Engineer: The target is a YcfA-like protein: MNMLNARHLKTLSLIFSVPTPSALEWRKIEVLFIALGAKVSEGKGSRVRFEINNVVASFHRPHPDKEAKIYQVRDAKTFLETIGVKP

The starting binder is a nanobody: QVQLQESGGGLVQAGGSLRLSCTTSGFTSYIIVLSWFRQAPGEEREFVGEIQWFIGTTRYADSVKGRFTISRDNAKNTFYLQMNSLKTEDTAVYYCARRRPRAGDSVRAEDFDPWGQGTQVTVSS

The predicted pose of the binder on its target:
């Protein structure tokens, strides 16, 4: 139940890859956070908030593109590092 | 409250094997990093290895790589330290501990809370 599947692990690896990927879809990052047990809060418009271990990360879902912006991938990496999650 | 309890310590001959267990309870988060540390007399607590509970990935101190393996059994809320090819320098009190939230990837003992009470491992020549 608490284990990540192969797709989640691939997304995790991509978030941490160098150089930061430009083609990683936002929905895959969101699915990974949910699989890690994040509390998800919707804000106004495209805003979404994730909370794990009392650490909060806020994002704007990209629109109209599917791909996360590079800075969002870096923000996702920082969030994961802060809570102690590494590939 | 988070609680950790070690078991499985004892006396073993050099070259032998021993498996330690750490039973866990009271977690309120899905993200949990659990570690083994050890402390020989007169020394500071030394990081041995960790497991990322959800992810299942592990990391080890260089001094134990290839000899020690951490695994988990989610159904029993227990994680294990399998120690093979034991050496006399592995003699120590072994502790399990949880890395504090927001501690990143720290292996410093001060960034862990809570701790188990410890279990003695003695490796005789």
């Amino acid at each position: 139940m608490n284990m990540l599947n192969a797709r989640h692990l691939k997304t995790l690896s991509l978030i941490f890859s160098v150089p930061t990927p430009s083609a990683l879809e936002w929905r895959k990052i969101e699915v990974l956070f949910i699989a890690l047990g994040a509390k998800v809060s919707e804000g106004k418009g495209s805003r979404v908030r994730f909370e794990i271990n009392n650490v909060v990360a806020s994002f704007h879902r990209p629109h109209p593109d599917k791909e996360a912006k590079i800075y969002q991938v870096r923000d996702a990496k920082t969030f994961l590092e802060t809570i102690g999650v590494k590939p | 409250q988070v609680q950790l309890q070690e078991s499985g310590g004892g006396l073993v001959q050099a070259g032998g094997s021993l498996r330690l267990s750490c039973t866990t309870s009271g977690f309120t988060s899905y993200i949990i990093v659990l570690s083994w540390f050890r402390q020989a007399p007169g020394e500071e607590r030394e990081f041995v290895g960790e497991i990322q509970w959800f992810i299942g990935t592990t990391r080890y101190a260089d001094s134990v790589k290839g000899r020690f393996t951490i695994s988990r059994d989610n159904a029993k809320n227990t994680f294990y330290l399998q120690m093979n090819s034991l050496k006399t320098e592995d003699t120590a009190v072994y502790y399990c501990a949880r890395r504090r939230p927001r501690a990143g990837d720290s292996v410093r003992a001060e960034d862990f809370d809570p701790w188990g009470q410890g279990t003695q491992v003695t490796v005789s020549s």

How does it sit?

Analyst: All structures and outcomes here are computed predictions, not measurements. Numbering runs sequentially along each chain rather than by an antibody scheme. In CDR1, Ser29 hydrogen-bonds to target Asn53, and Ile31 rests on target Leu36, Ile52, Ile83 and Val85. In CDR2, Ile55 lies against target Leu4, Leu12 and Val85. In CDR3, Asp105 forms a salt bridge with target Lys86. Each variant is compared with the template, the best design so far.

Engineer: So if I introduce Q52G and R102H, does predicted binding go down?

Analyst: Yes, it drops. In the template, Gln52 touches target Val85 and bonds to the target's Lys86 backbone, while Arg102 bonds to the target's Asn54 backbone and touches its Val55 and Thr82. The variant has no reliable pose, and the two substitutions can't be separated.

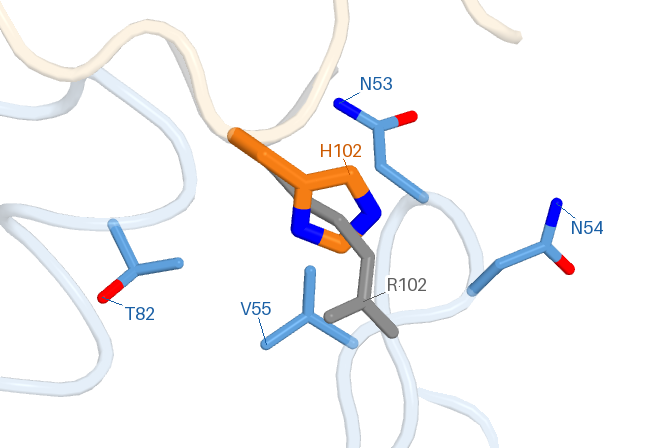
R102H overlaid on the template's pose near target Asn54, Val55 and Thr82, with the old side chain gray, the new one orange and target residues blue. These views use one predicted model apiece and draw its polar contacts as dashes; only those that persist from model to model count as bonds in the text.

Engineer: Suppose I introduce F54V. What happens to binding?

Analyst: Predicted binding stays put. Binder Phe54 only grazes the target, whereas valine touches target Leu4 and pairs backbones with it. But the pose shifts, and binder Gln52, Ile55 and Arg99 lose contacts, perhaps cancelling the gain.

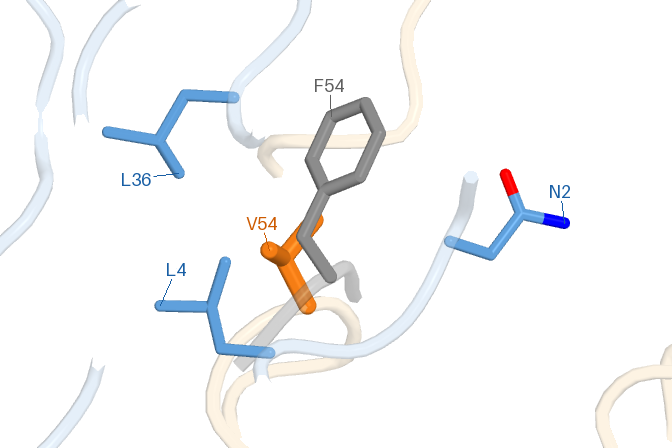
F54V beside target Asn2, Leu4 and Leu36.

Engineer: If we introduce Y30P, should we expect the binder to improve?

Analyst: Yes, improvement is expected, and this becomes the template. Binder Tyr30 touches target Gly37. Proline keeps that contact, reaches target Ile52 and adds a backbone hydrogen bond to target Asn53. Binder Ile31 and Trp53 also gain target Met1. Proline restricts the backbone, which may hold CDR1 in a shape that fits.

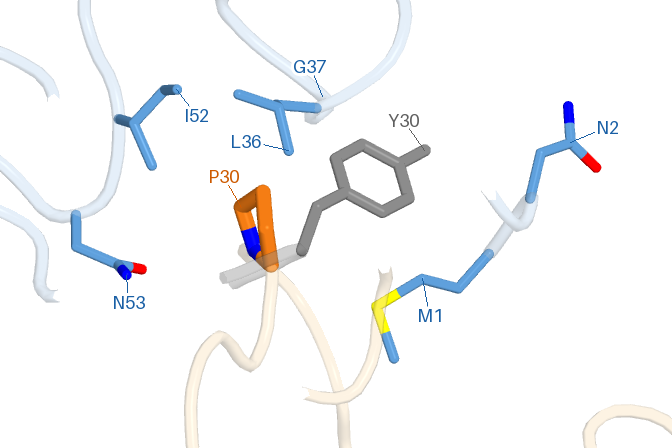
Y30P beside target Gly37, Ile52 and Asn53.

Engineer: On this template, is binding worse or better with F54V?

Analyst: Worse, by prediction. Binder Phe54 now rests on target Asn2, Leu4 and Leu36 and already has the backbone bond to Leu4. Valine keeps only the Leu4 interactions, so the same substitution probably costs more because there is now packing to lose.

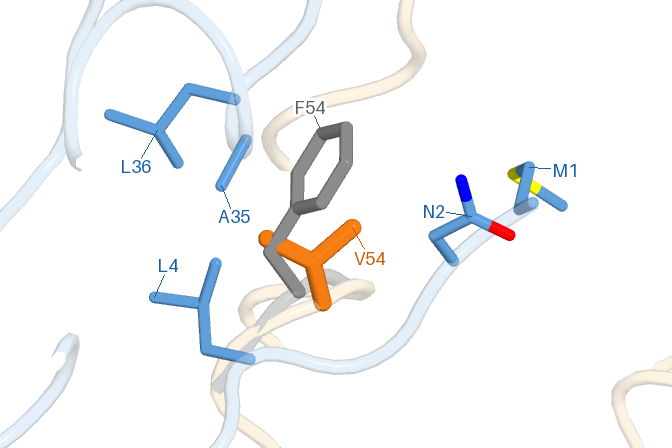
F54V among target Met1, Asn2, Leu4 and Leu36.

Engineer: What does I32M do to affinity?

Analyst: It leaves predicted affinity about where it is. Binder Ile32 touches target Ile83, Gly84 and Val85. Methionine loses the glycine but keeps both hydrophobic partners, which seems to be enough. Isoleucine stays.

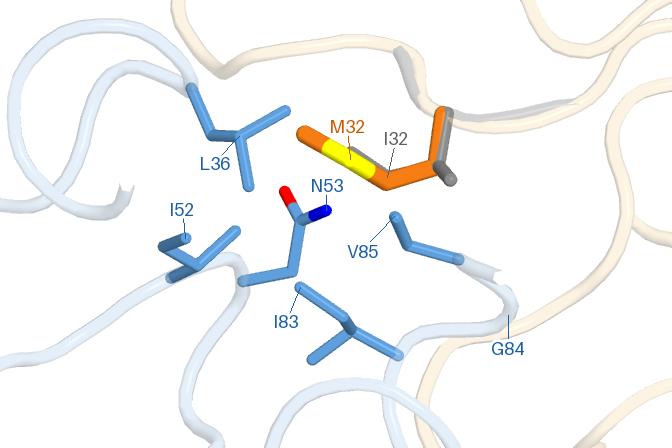
I32M beside target Ile83, Gly84 and Val85.

Engineer: If I introduce I55F, does binding go down?

Analyst: Yes, predicted binding drops sharply. Binder Ile55 sits against the target's helical Leu9 and Leu12, and with phenylalanine the binder can't be placed confidently. The ring is hydrophobic too, but may be too bulky for this spot.

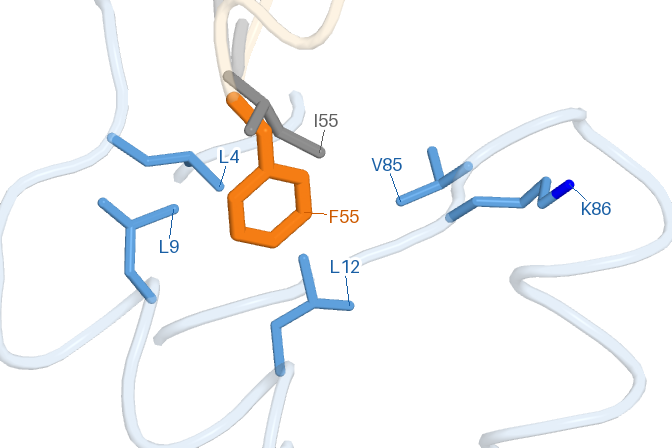
I55F overlaid on the template's pose near target Leu4, Leu9 and Leu12.

Engineer: Say I introduce D105K. What happens to binding?

Analyst: Modelled binding decreases. Binder Asp105 pairs with target Lys86, and lysine replaces that salt bridge with neighbouring positive charges, which probably repel.

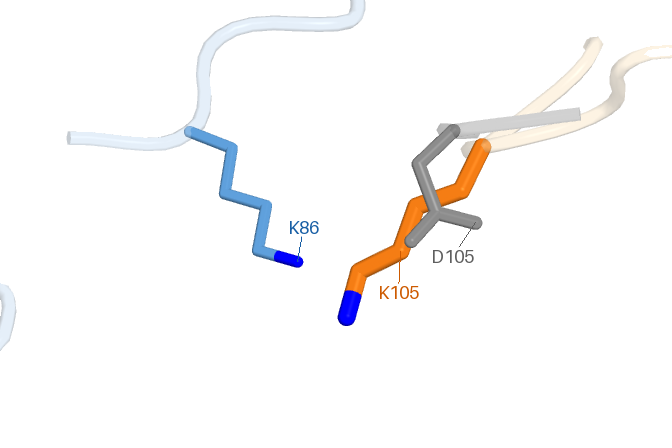
D105K beside target Lys86.

Engineer: Should we expect an improvement from F54L?

Analyst: Yes, a gain is predicted, and it joins Y30P in the template. Leucine keeps the packing against target Leu4 and Leu36 and the backbone bond, while trading target Asn2 for Met1, a more hydrophobic partner. Binder Gly104 also gains a backbone bond to target Thr82, so the benefit may not all be local.

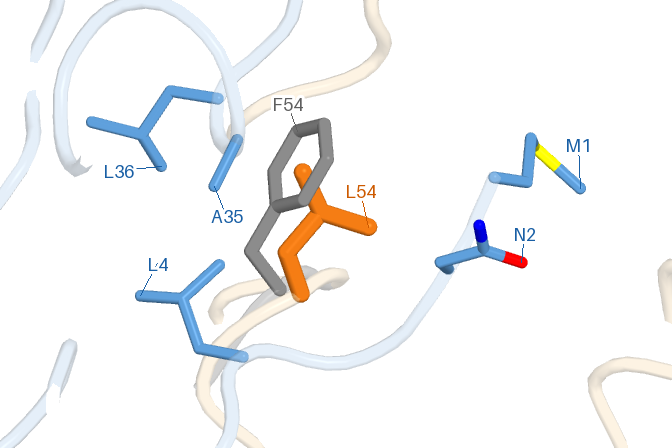
F54L among target Met1, Asn2, Leu4 and Leu36.

Engineer: Is binding worse or better with I55F on this template?

Analyst: Far worse, in the prediction. Binder Ile55 still lies against target Leu9 and Leu12, and phenylalanine again gives no dependable pose. A smaller neighbour apparently doesn't make room for it.

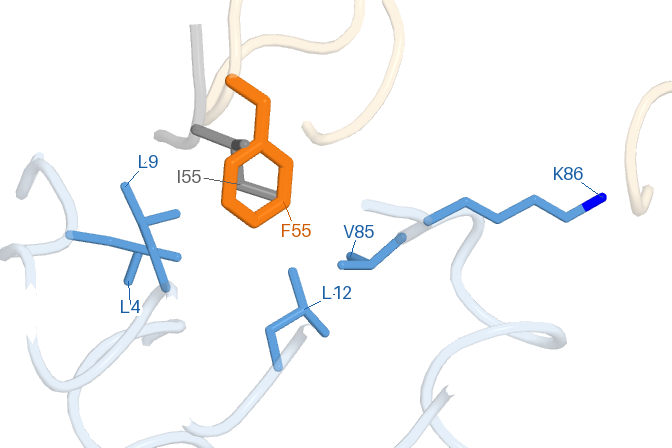
I55F beside target Leu9, Leu12 and Val85.

Engineer: What does D105S do to affinity?

Analyst: Predicted affinity hardly moves, so aspartate stays. Serine gives up the salt bridge and scarcely reaches target Lys86. That suggests the bridge is dispensable, and that lysine's penalty comes from repulsion.

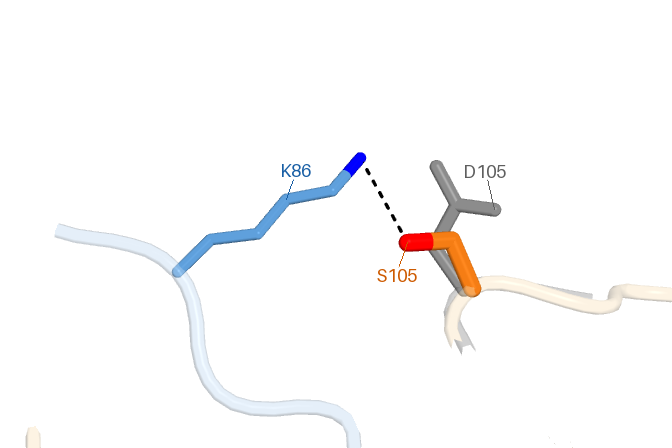
D105S beside target Lys86.

Engineer: So if I introduce Q52N, does binding go down?

Analyst: Yes, computed binding drops steeply. Binder Gln52 lies against target Lys86 and hydrogen-bonds to its backbone. Asparagine has the same amide on a shorter chain and may fall short, though there is no trustworthy pose to confirm that.

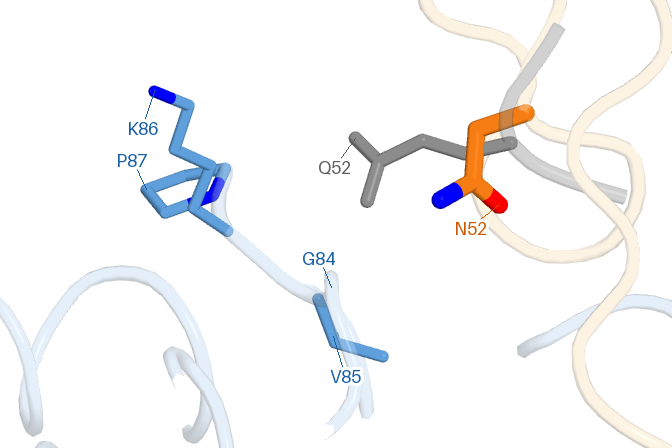
Q52N beside target Val85 and Lys86.

Engineer: Suppose I introduce I55E. What happens to binding?

Analyst: Predicted binding decreases greatly, and no convincing pose emerges. Glutamate would put a charge where binder Ile55 meets target Leu9 and Leu12, and burying it there is probably costly.

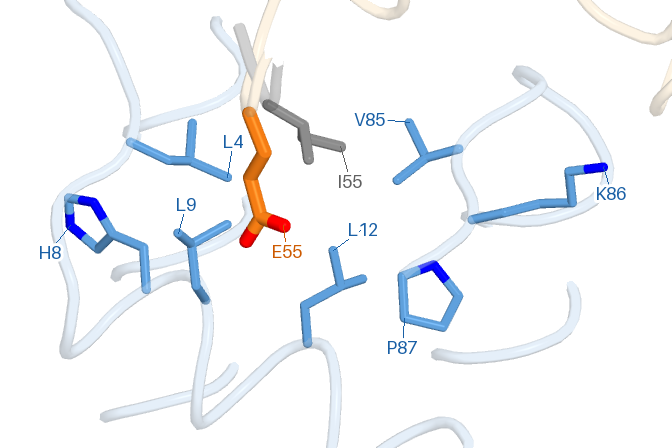
I55E overlaid on the template's pose near target Leu4, Leu9 and Leu12.

Engineer: If we introduce S29R and G104L, should the binder improve?

Analyst: No, expect a large decline. Binder Arg29 touches target Asn53 but lacks serine's hydrogen bond. Binder Leu104 loses glycine's backbone bond to target Thr82 and only brushes target Glu81 and Gly84. Either loss, or both, could be responsible.

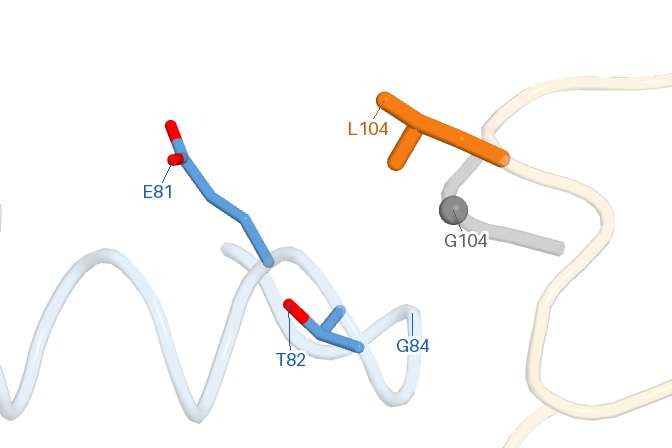
G104L beside target Glu81, Thr82 and Gly84.

Engineer: Is binding worse or better with R102F?

Analyst: It is predicted to be much worse. Binder Arg102 rests on target Val55 and Thr82. A rigid ring may not fit where that flexible chain does, but without a reliable pose the cause stays open.

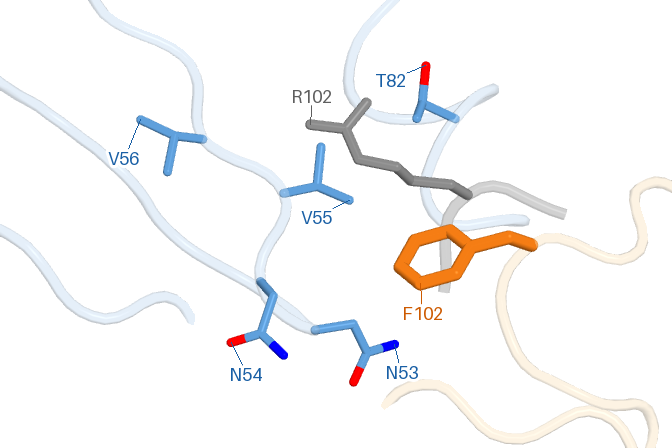
R102F beside target Asn54, Val55 and Thr82.

Engineer: What do Q52I and P101N together do to affinity?

Analyst: They greatly reduce predicted affinity and leave the pose uncertain. Isoleucine can't make the side-chain bond from binder Gln52 to target Lys86, and asparagine replaces a proline that touches target Asn53. Their separate effects are unknown.

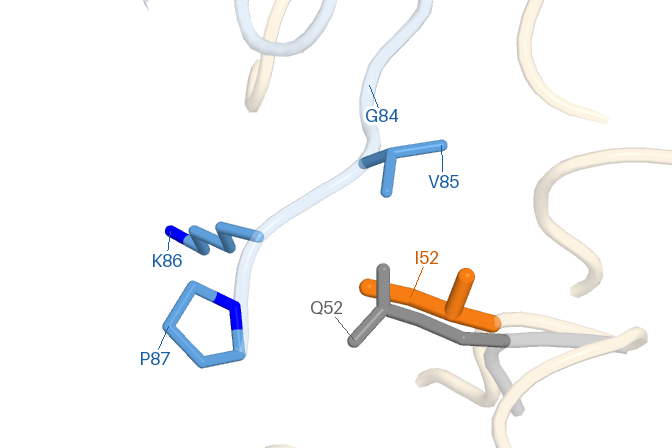
Q52I beside target Val85 and Lys86.

Engineer: If I introduce W53T and L54W, does binding go down?

Analyst: No, predicted binding goes up substantially, and both enter the template. Binder Trp54 keeps leucine's contacts with target Met1, Leu4 and Leu36, including the backbone bond, and extends to target Leu12, Val85 and Lys86. Binder Thr53 only skims target Met1, where Trp53 packs in the previous template. The pose shifts, binder Ser29 switches its bond to the target's Asn53 backbone, and binder Gln52 lets go of target Lys86. The broad ring spanning a hydrophobic patch is a plausible cause, but neither substitution is tried alone.

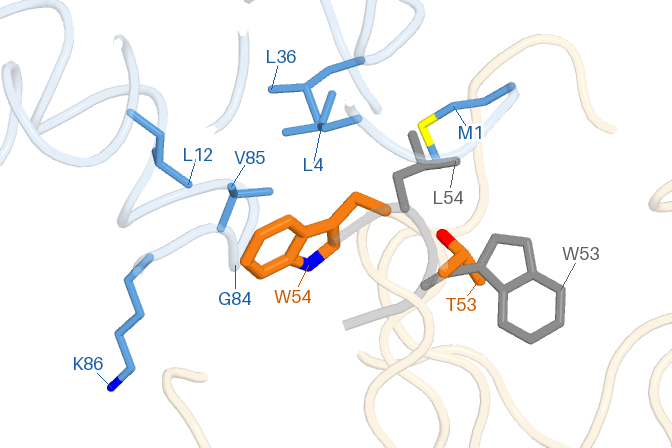
L54W and W53T among target Met1, Leu4, Leu12, Leu36, Val85 and Lys86.

Engineer: Say I introduce P30K. What happens to binding?

Analyst: Modelled binding decreases sharply, with no credible pose. Binder Pro30 nestles against target Met1, Gly37 and Ile52, its backbone bonded to target Asn53. Long, charged lysine probably sacrifices both the close fit and the loop's rigidity.

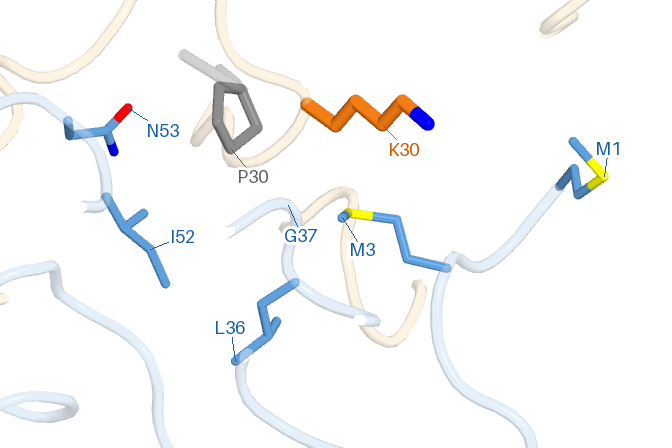
P30K beside target Met1, Gly37, Ile52 and Asn53.

Engineer: Should we expect an improvement from I55F with D105P?

Analyst: No, expect a large decline. In the template, Ile55 touches target Leu9 and Asp105 pairs with target Lys86, while the variant can't be placed reliably. I55F alone is very damaging on earlier templates, so this says little about the proline.

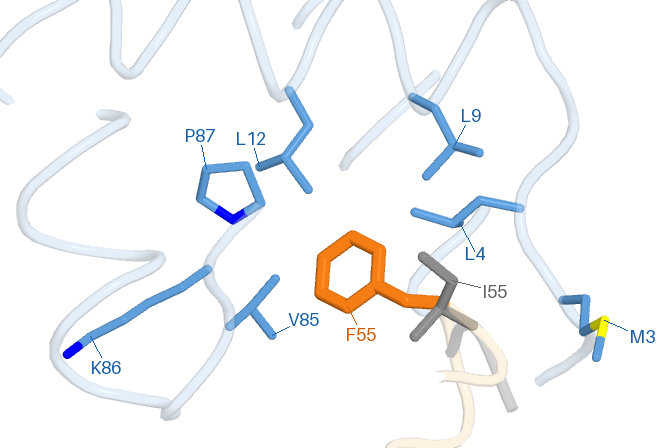
I55F beside target Leu4, Leu9 and Leu12.

Engineer: Which design comes out best overall?

Analyst: The one carrying Y30P, W53T and F54W relative to the start. It has a confidently modelled interface and is predicted to bind far better than the starting design: QVQLQESGGGLVQAGGSLRLSCTTSGFTSPIIVLSWFRQAPGEEREFVGEIQTWIGTTRYADSVKGRFTISRDNAKNTFYLQMNSLKTEDTAVYYCARRRPRAGDSVRAEDFDPWGQGTQVTVSS

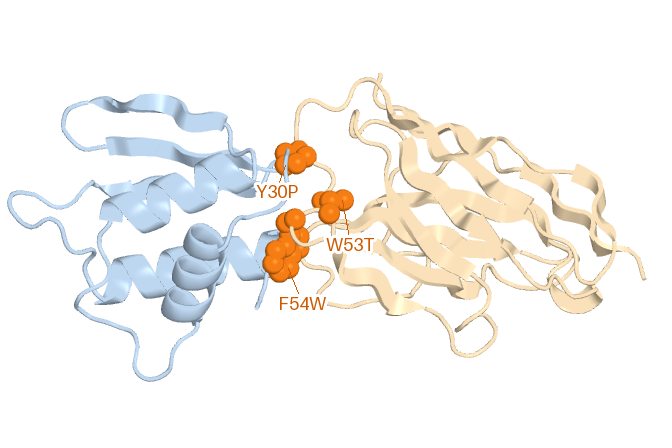
The final complex, with the target pale blue, the binder pale orange and side chains that differ from the start as orange spheres.

Engineer: So what does this target want from a binder?

Analyst: The predictions favor a hydrophobic side chain at binder position 54 that reaches both target Leu4 and Leu36, best of all tryptophan alongside Thr53. They favor isoleucine at binder position 55, against target Leu9, and proline at 30, against target Gly37 and Ile52. Around these, they support keeping binder Arg102 on target Thr82 and, less certainly, Ser29 bonded to target Asn53. Binder Gln52 is preferred wherever it is varied, although its contacts with target Lys86 are absent from the final pose.

Binder position 32 accepts isoleucine or methionine, and 105 accepts aspartate or serine. The predictions disfavor phenylalanine or glutamate at binder position 55, lysine at 30, asparagine at 52, phenylalanine at 102, and a positive charge at 105 facing target Lys86.